User: One phenylalanine near the end of calmodulin's chain catches my eye, because several side chains of a 67-residue, three-helix minibinder crowd around it. I want to learn what makes such a binder better against calmodulin. Here are the two starting sequences.
Target, calmodulin: MAERLSEEKIAEFKEAFSLFDRDGDGCITTKELGTVMRSLGQNPTEAELQDMVGELDADGSGTVDFPEFLSLMARKMRDTDSEEEIREAFRVFDKDGNGYISAAELRHVMTNLGEKLTDEEVDEMIKEADCNNDGQVNYEEFVRMMTEK
Starting binder: PLTPEQRRLISYFEIMFMVLLAAGGLSRETLEWIIEWMVEKLRELGVDERDVREFRRYLERLLRRHQ

A model of the two together, with the target as the first chain:
């Protein structure tokens, strides 16, 4: 069960989908996908729409049924909620809000997790993650990687 | 053997996961989803399945210990 989809949300999605299911056969065209999503308050880019169409319409039928649409919306909404939660978790360690965590803070975190990492291993791991050698590690790039896929 | 790029990504992912654990604001389900996402990302970069399994076991162990 998609824990972030309520029955109220499912009914909302069904209503929007039904407006474009003119034949009443349970399907909409891939051309209508963007319009349905925008009616639900989403704002996908054209590139995102093309990717979604490629996933949903692998056999080239040009149509999407409601179960397929619902699965897509559940995944998209889960990713959005997870991004905000994850970014807020990182912000615990980023007082300036600049998208980075200092090496000193990272060392404290890594030592406190109780793993058997030596100080040398901790320093090496941080050095590898600190691609510009400025003593900070970029967590916003991690969040961005998760939202791209 | 891991390439330098693969080793860097693994270290980066391990550090990011430790930070997320330490923050304490994420559900166990969200943390498990993050592990799976990281595993899939490593596979996309061609990391050998033995190394992927060791990476997964390490993060899962951290998660269990931190409860």
């Amino acid at each position: 069960m998609a824990e972030r989809l309520s029955e109220e949300k499912i009914a909302e999605f069904k209503e929007a989908f039904s407006l474009f299911d003119r034949d009443g056969d349970g399907c909409i065209t891939t051309k209508e996908l963007g319009t349905v999503m925008r009616s639900l308050g989403q704002n996908p880019t054209e590139a995102e729409l093309q990717d979604m169409v490629g996933e949903l319409d692998a056999d080239g039928s040009g149509t999407v049924d409601f179960p397929e649409f619902l699965s897509l919306m559940a995944r998209k909404m889960r990713d959005t909620d997870s991004e905000e939660e994850i970014r807020e978790a990182f912000r615990v360690f980023d007082k300036d809000g600049n998208g980075y965590i200092s090496a000193a803070e990272l060392r404290h975190v890594m030592t406190n997790l109780g793993e058997k990492l030596t100080d040398e291993e901790v320093d090496e791991m941080i050095k590898e993650a600190d691609c510009n050698n400025d003593g900070q590690v970029n967590y916003e790039e991690f969040v961005r990687m998760m939202t791209e896929k | 053997p891991l390439t330098p790029e693969q080793r860097r990504l693994i270290s980066y992912f391990e550090i990011m996961f430790m930070v997320l654990l330490a923050a304490g604001g994420l559900s166990r389900e969200t943390l498990e989803w993050i592990i799976e996402w990281m595993v899939e990302k490593l596979r996309e970069l061609g990391v050998d399945e033995r190394d992927v399994r060791e990476f997964r076991r390490y993060l899962e162990r951290l998660l269990r210990r931190h409860q």

Advisor: That is calmodulin's Phe142. In the starting model it meets the binder's Tyr12, Phe13 and Met16 from helix 1, and Trp37 and Met38 from helix 2. Calmodulin is a calcium sensor that clasps helices of many partner proteins, and here too it mostly holds a helix, helix 1, in an oily groove with acidic residues along its edges. Nothing here was tested at the bench: the structures and all the effects on binding are a model's predictions. The starting binder is our first reference, and a mutant replaces it only if it is predicted to bind better.

User: Take Arg8→Ser + Ala23→Leu. Arg8 makes only slight contact with calmodulin's Glu128 and Cys131, while Ala23 sits against Ala89 and Val92. Would this be considered an affinity-maturing change?

Advisor: No, it is predicted to erode affinity, and by a large margin, so the reference stays. The model finds no reliable placement for either new side chain, so there are no new contacts to read. Leucine is bulkier than alanine and may crowd a tight spot, but the two replacements can't be separated here.

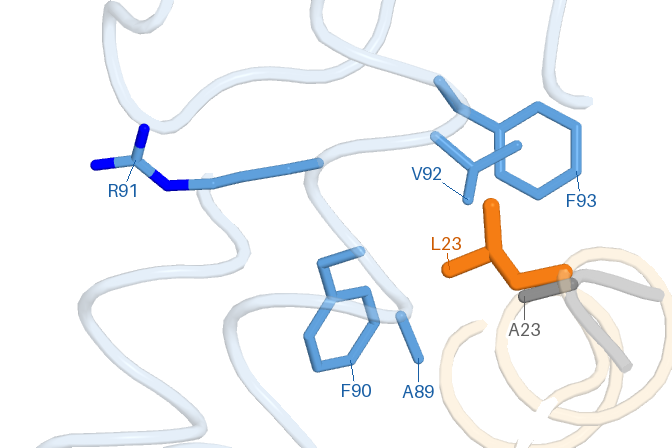
Ala23→Leu laid onto the reference pose, with the old side chain gray, the new one orange and calmodulin's Ala89, Phe90, Arg91, Val92 and Phe93 blue. Throughout, dashed lines are the polar contacts of just the one model drawn; some don't hold up in repeat predictions, and the text doesn't count them.

User: Next, Ile34→Met + Leu62→Tyr + Arg65→Val. Ile34 rests on calmodulin's Ile86, Leu62 touches Glu115, and Arg65 forms a salt bridge with Glu115. Can I order it without worrying about losing binding?

Advisor: Yes, binding should hold steady by the model's estimate, though with no gain, so the reference is unchanged. Met34 keeps Ile86, and Tyr62 reaches Leu113 as well as Glu115. Val65 has no charge to pair with Glu115 and loses its contact. The added tyrosine contact may offset that loss.

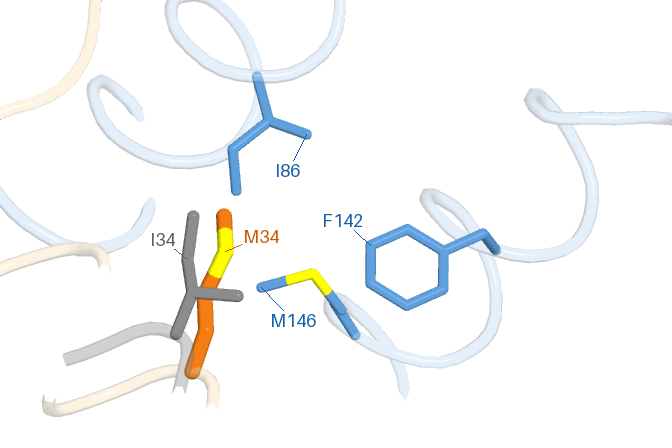
Ile34→Met beside calmodulin's Ile86, Phe142 and Met146.

User: Could Gly25→Lys + Leu59→Gln give the binder a tighter hold on the target? Gly25 lies in the loop after helix 1 and Leu59 in helix 3, and neither has a steady contact with calmodulin.

Advisor: Yes, a tighter hold is predicted, and this mutant becomes the reference. Lys25 now lies against calmodulin's Ala89 and Val92, while Gln59 still touches nothing steadily. Met18 gives up Leu113. Lysine's long chain offers surface that glycine lacks, which probably helps, though the pair was only modelled together.

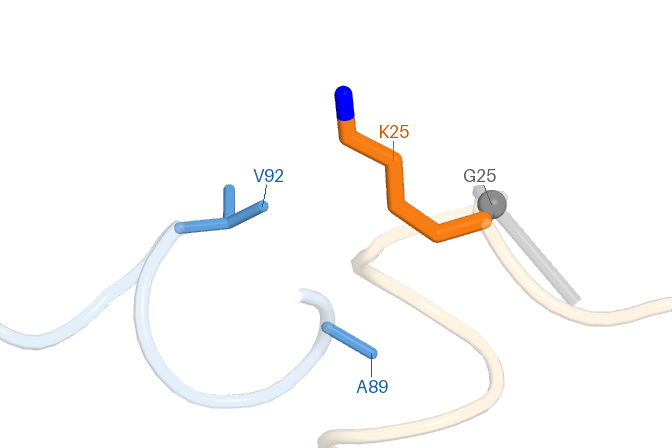
Gly25→Lys beside calmodulin's Ala89 and Val92.

User: Please excuse the basic question, but what does Ala23→Met + Trp33→Met do to affinity for the target? Ala23 still sits on Ala89 and Val92, and Trp33, in helix 2, rests on Met146.

Advisor: It reduces it, with a large predicted loss, so the reference keeps Ala23 and Trp33. Met23 holds Ala89 and Val92 and adds Phe93, yet Lys25 loses both of its contacts and Ala22 loses Phe93. Met33 has no steady contact. The longer side chain at 23 may be pushing its neighbours aside.

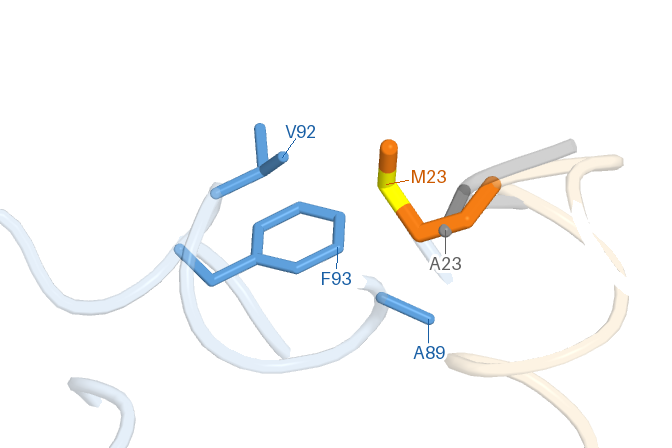
Ala23→Met beside calmodulin's Ala89, Val92 and Phe93.

User: True or false: Arg8→Gly + Tyr12→Gln + Trp37→Phe would boost the binder's affinity for the target. Arg8 touches Glu128. Tyr12 contacts Ala129, Val137 and Phe142 and hydrogen-bonds to the backbone of Asn138 and Phe142. Trp37 covers Phe142, Met145 and Met146.

Advisor: False; affinity is expected to go down, and far down. The reference stands. Gln12 keeps only faint contact with Ala129, Asn138 and Met145, Gly8 is nearly as weakly placed, and Phe37 loses Phe142. Glutamine has no aromatic ring to cover this greasy patch, a likely part of the loss, but the three replacements share the result.

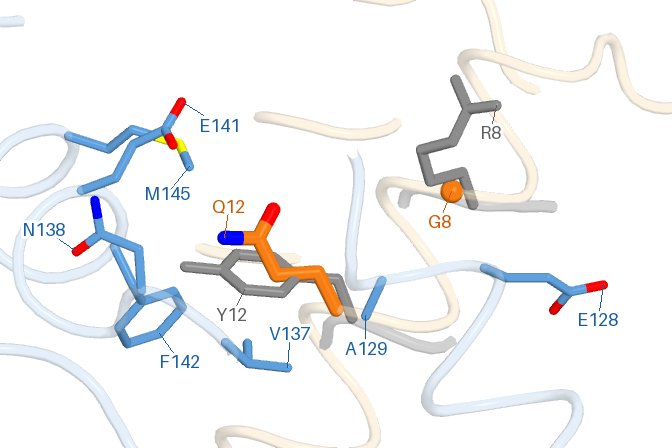
Tyr12→Gln and Arg8→Gly near calmodulin's Glu128, Ala129, Val137, Asn138, Glu141, Phe142 and Met145.

User: Assess whether the Met18→Phe + Val19→Met + Leu62→Phe variant is likely to gain or lose affinity for the target. Met18 meets Met110 and Gly114, Val19 meets Phe90, Phe93 and Ile101, and Leu62 grazes Leu113.

Advisor: Likely to lose affinity, by a plain margin in the prediction, so none of the three is kept. Phe18 gains Leu113 and Met125, and Met19 adds Leu106 and Val109, but Ala22 loses Phe93 and Val109. Phe62 still only grazes the target. The larger side chains may be displacing the helix's small ones.

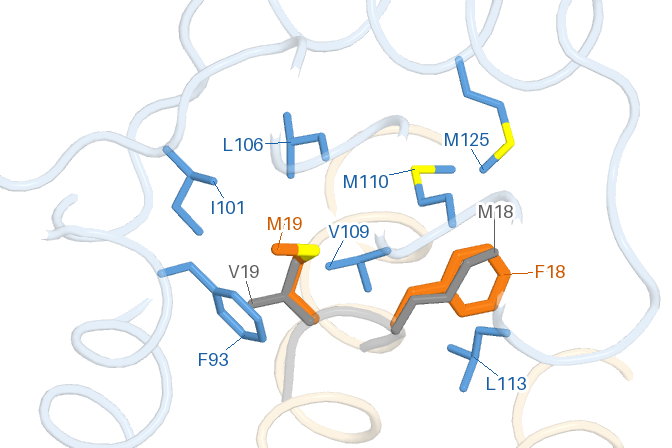
Val19→Met and Met18→Phe beside calmodulin's Phe93, Ile101, Leu106, Val109, Met110, Leu113 and Met125.

User: Would Ser11→Lys + Ile34→Trp + Arg61→Lys be considered an affinity-maturing change? Ser11 touches Met125 and Glu128, Ile34 touches Ile86 and Met146, and Arg61 forms a salt bridge with Glu115.

Advisor: No, it is predicted to erode affinity badly, and the reference holds. Lys11 trades Met125 for Ala129, Trp34 keeps both old contacts, and Lys61 keeps none. Along helix 1, Arg7 loses Glu128, Glu14 loses Met125 and Ile15 loses Met110. A long lysine in place of small Ser11 may disturb that helix, but the trio can't be untangled.

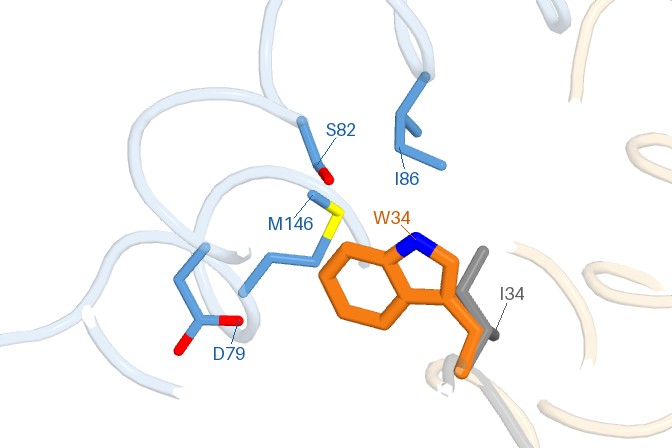
Ile34→Trp, with the old binder laid onto the new pose, near calmodulin's Asp79, Ser82, Ile86 and Met146.

User: Can I order Leu21→Gln + Tyr58→Phe without worrying about losing binding? Leu21 brushes Leu113, and Tyr58 brushes Gly114 and Glu115.

Advisor: No, binding likely drops, a plain predicted loss that leaves the reference in place. Gln21 still brushes Leu113, Phe58 has no steady contact, and Arg65 loses its salt bridge with Glu115. Phenylalanine lacks tyrosine's hydroxyl, and glutamine is more polar than an oily neighbour favors. Either could contribute.

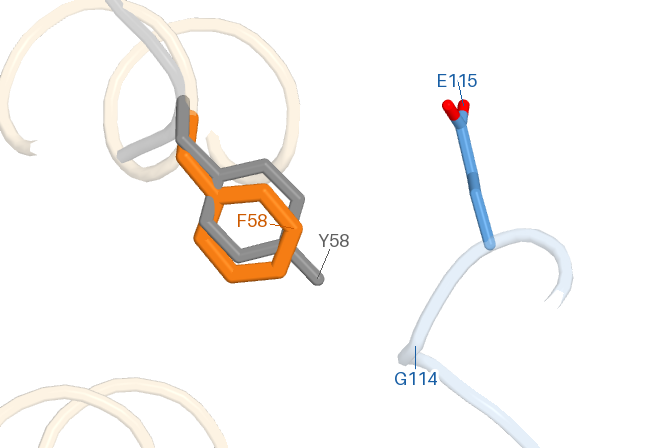
Tyr58→Phe beside calmodulin's Gly114 and Glu115.

User: Could Ile15→Val + Leu26→Tyr give the binder a tighter hold on the target? Ile15 is buried among Leu106, Met110, Met125 and Ile126, and Leu26 sits on Glu85, Ile86 and Ala89.

Advisor: No, a much looser hold is predicted, so the reference stays as it was. Val15 loses Leu106 and Ile126 but finds Phe142. Tyr26 hydrogen-bonds to the backbone of Glu85 and Ala89 but gives up Ile86. Valine is shorter than isoleucine and probably fills its pocket less well, though Tyr26 may share the blame.

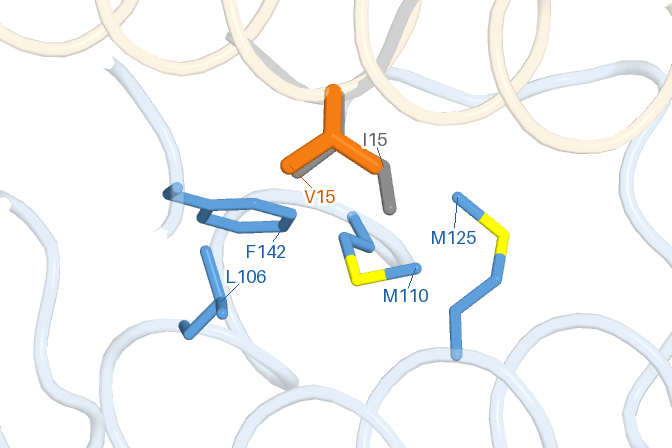
Ile15→Val, with the old binder laid onto the new pose, near calmodulin's Leu106, Met110, Met125 and Phe142.

User: Please excuse another basic question, but what does Phe13→Trp + Leu62→Trp do to affinity for the target? Phe13 touches Phe142 and Met145, and Leu62 only grazes Leu113.

Advisor: It reduces it, plainly, in the prediction, and neither tryptophan is kept. Trp13 holds Phe142 but loses Met145, while Trp62 gains firm contact with Leu113 and Glu115. Elsewhere Arg7 loses Glu128 and Trp37 loses Phe142. The larger ring at 13 may fit less well, and the extra contact at 62 doesn't rescue the pair.

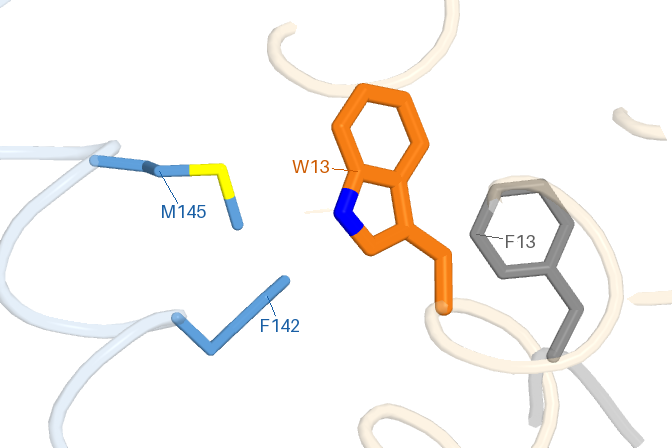
Phe13→Trp beside calmodulin's Phe142 and Met145.

User: True or false: Glu14→Met + Thr30→Leu + His66→Asn would boost the binder's affinity for the target. Glu14 touches Met125, Thr30 has no steady contact, and His66 rests on Leu113.

Advisor: True, affinity is predicted to go up, and the reference now carries all three. Met14 and Asn66 keep their old contacts, while Leu30 gains Ser82 and Glu85. Tyr58 also hydrogen-bonds to the backbone of Glu115. Leucine's larger nonpolar surface probably helps at 30, but no variant isolates it.

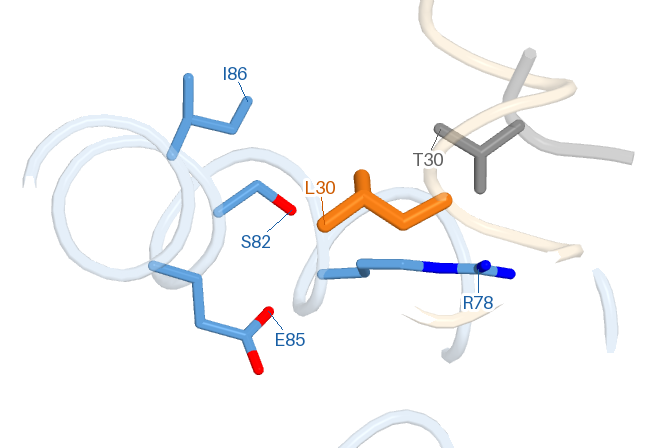
Thr30→Leu beside calmodulin's Arg78, Ser82, Glu85 and Ile86.

User: Assess whether the Arg7→Ile + Ala23→Gly + Tyr58→Asn variant is likely to gain or lose affinity for the target. Arg7 has a salt bridge with Glu128, Ala23 sits on Ala89 and Val92, and Tyr58 holds Glu115.

Advisor: Likely to lose affinity, and the modelled loss is large; the reference is unchanged. Ile7 and Asn58 have no steady contact, and Gly23 only skims Phe93. Ile7 can't pair its side chain with Glu128's negative charge, which probably matters, but all three positions lose their grip at once.

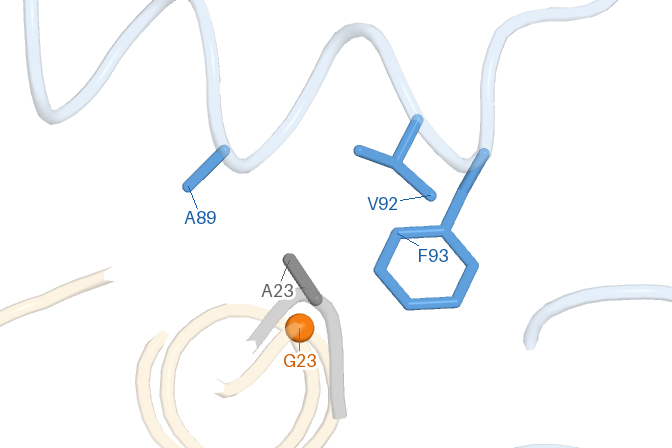
Ala23→Gly beside calmodulin's Ala89, Val92 and Phe93.

User: Would Met14→Asn + Glu29→Phe be considered an affinity-maturing change? Met14 touches Met125, and Glu29, in helix 2, has no steady contact.

Advisor: No, affinity stays flat in the prediction, and the reference keeps Met14 and Glu29. Phe29 finds a new patch, Met37, Gln42, Met52, Met73 and Lys76, and its backbone hydrogen-bonds to Gln42. Asn14 nearly loses Met125, and Tyr58 loses its hydrogen bond. The oily gain at 29 may be cancelled by losses elsewhere.

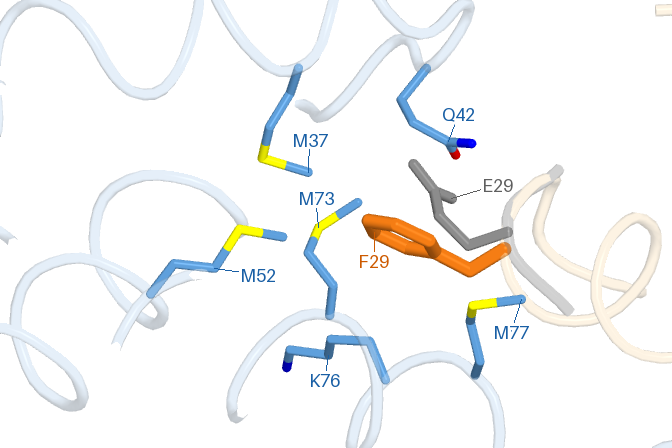
Glu29→Phe, with the old binder laid onto the new pose, near calmodulin's Met37, Gln42, Met52, Met73, Lys76 and Met77.

User: Can I order Trp37→Glu without worrying about losing binding? Trp37 covers Phe142, Met145 and Met146.

Advisor: Yes, binding should improve according to the model, and Glu37 joins the reference. As a single replacement, it earns the credit itself. Glu37 touches only Met146, but Phe13 and Met38 now reach Met146 too, and Leu20 reaches Phe142. Removing the bulky ring may give these neighbours room, though the contacts alone don't fully explain the gain.

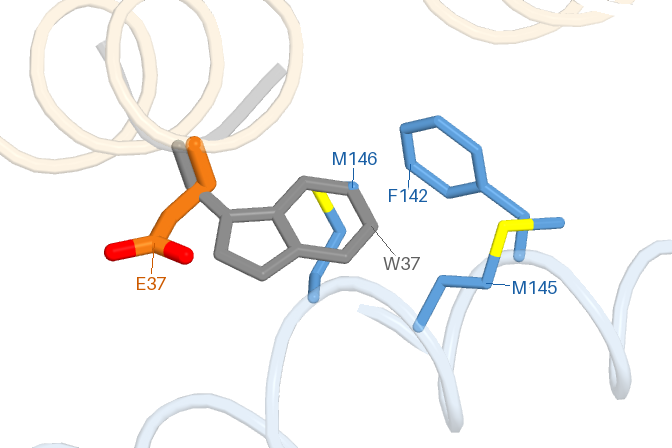
Trp37→Glu beside calmodulin's Phe142, Met145 and Met146.

User: Could Ile15→Phe + Glu37→Met give the binder a tighter hold on the target? Ile15 touches Leu106, Met110, Met125 and Ile126, and Glu37 touches Met146.

Advisor: No, a far looser hold is predicted, and the reference keeps Ile15 and Glu37. Phe15 loses Leu106 and picks up Ala129, Met37 stays on Met146, and Arg61 loses contact with Glu115. A phenylalanine ring may be too large for the space isoleucine fills, but Met37 could also be at fault.

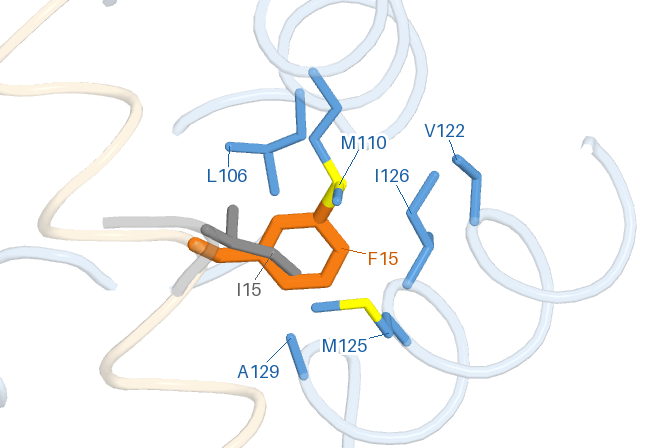
Ile15→Phe beside calmodulin's Leu106, Met110, Val122, Met125, Ile126 and Ala129.

User: What does Met14→Arg, on its own, do to affinity for the target? Met14 touches Met125.

Advisor: It leaves it alone, as far as the model can tell, so the reference keeps Met14. Arg14 still lies against Met125, but Arg7 loses its salt bridge with Glu128. Arginine's long chain can probably cover a methionine about as well as methionine does.

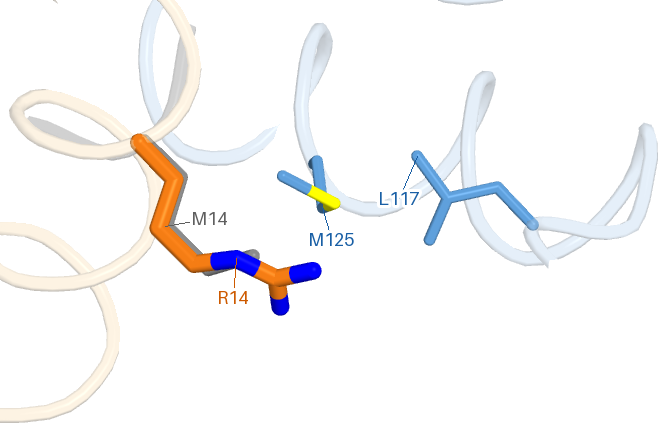
Met14→Arg beside calmodulin's Leu117 and Met125.

User: True or false: Ser11→Met + Ser27→Met would boost the binder's affinity for the target. Ser11 touches Met125 and hydrogen-bonds with Glu128, while Ser27, in the loop, has no steady contact.

Advisor: False; affinity is predicted to go down sharply, and the reference survives. Neither methionine has a trustworthy modelled position, so the contacts can't explain the loss. Methionine can't replace serine's hydroxyl, which may count at 11, but Ser27→Met came along with it.

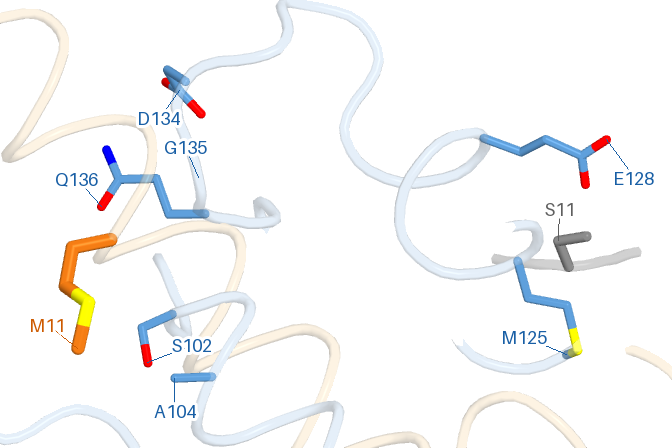
Ser11→Met laid onto the reference pose, near calmodulin's Ser102, Ala104, Met125, Glu128, Asp134, Gly135 and Gln136.

User: Which design stands as the overall best, and what does calmodulin want from a binder?

Advisor: The best is the reference with Glu14→Met, Gly25→Lys, Thr30→Leu, Trp37→Glu, Leu59→Gln and His66→Asn. It is predicted to bind far better than the starting binder.
Final binder: PLTPEQRRLISYFMIMFMVLLAAGKLSRELLEWIIEEMVEKLRELGVDERDVREFRRYQERLLRRNQ

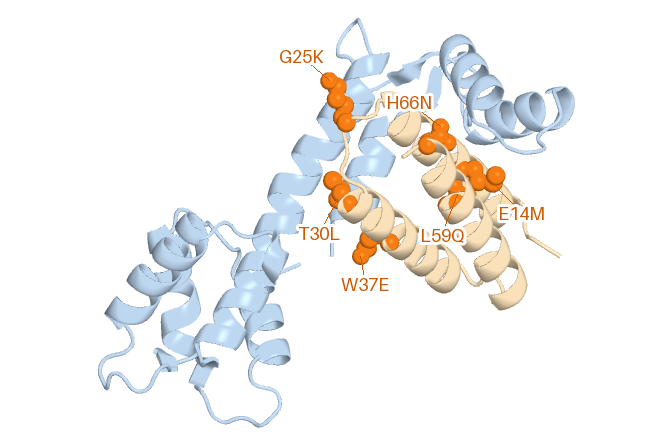
The whole final complex, with calmodulin pale blue, the binder pale orange and the side chains that differ from the start as orange spheres.

Advisor: The predictions favor a helix 1 with a snug, oily face. Ile15 suits its pocket, as the mutants with shorter valine or larger phenylalanine both lose. Ala23 should stay small but not vanish: leucine, methionine and glycine all appear in losing mutants. Phe13, Met18 and Val19 also look best left alone, and Tyr12 pairs an aromatic ring with hydrogen bonds. All these losses came in combinations, so each is a lean rather than a proof.

Around that groove, calmodulin's acidic residues favor positive partners: Arg7 and Arg8 near Glu128 and Glu141, Arg61 and Arg65 near Glu115. Arg65 may be less critical, since a mutant without it held steady. Ser11 seems to prefer staying small and polar. Lys25 and Leu30 add useful surface in the model, and Glu37 is the one gain shown by itself. Position 14 is forgiving.

What to avoid is bulk in the tight parts of helix 1, loss of charge opposite the glutamates, and trust in contact alone: several mutants gained contacts and were still predicted to bind worse.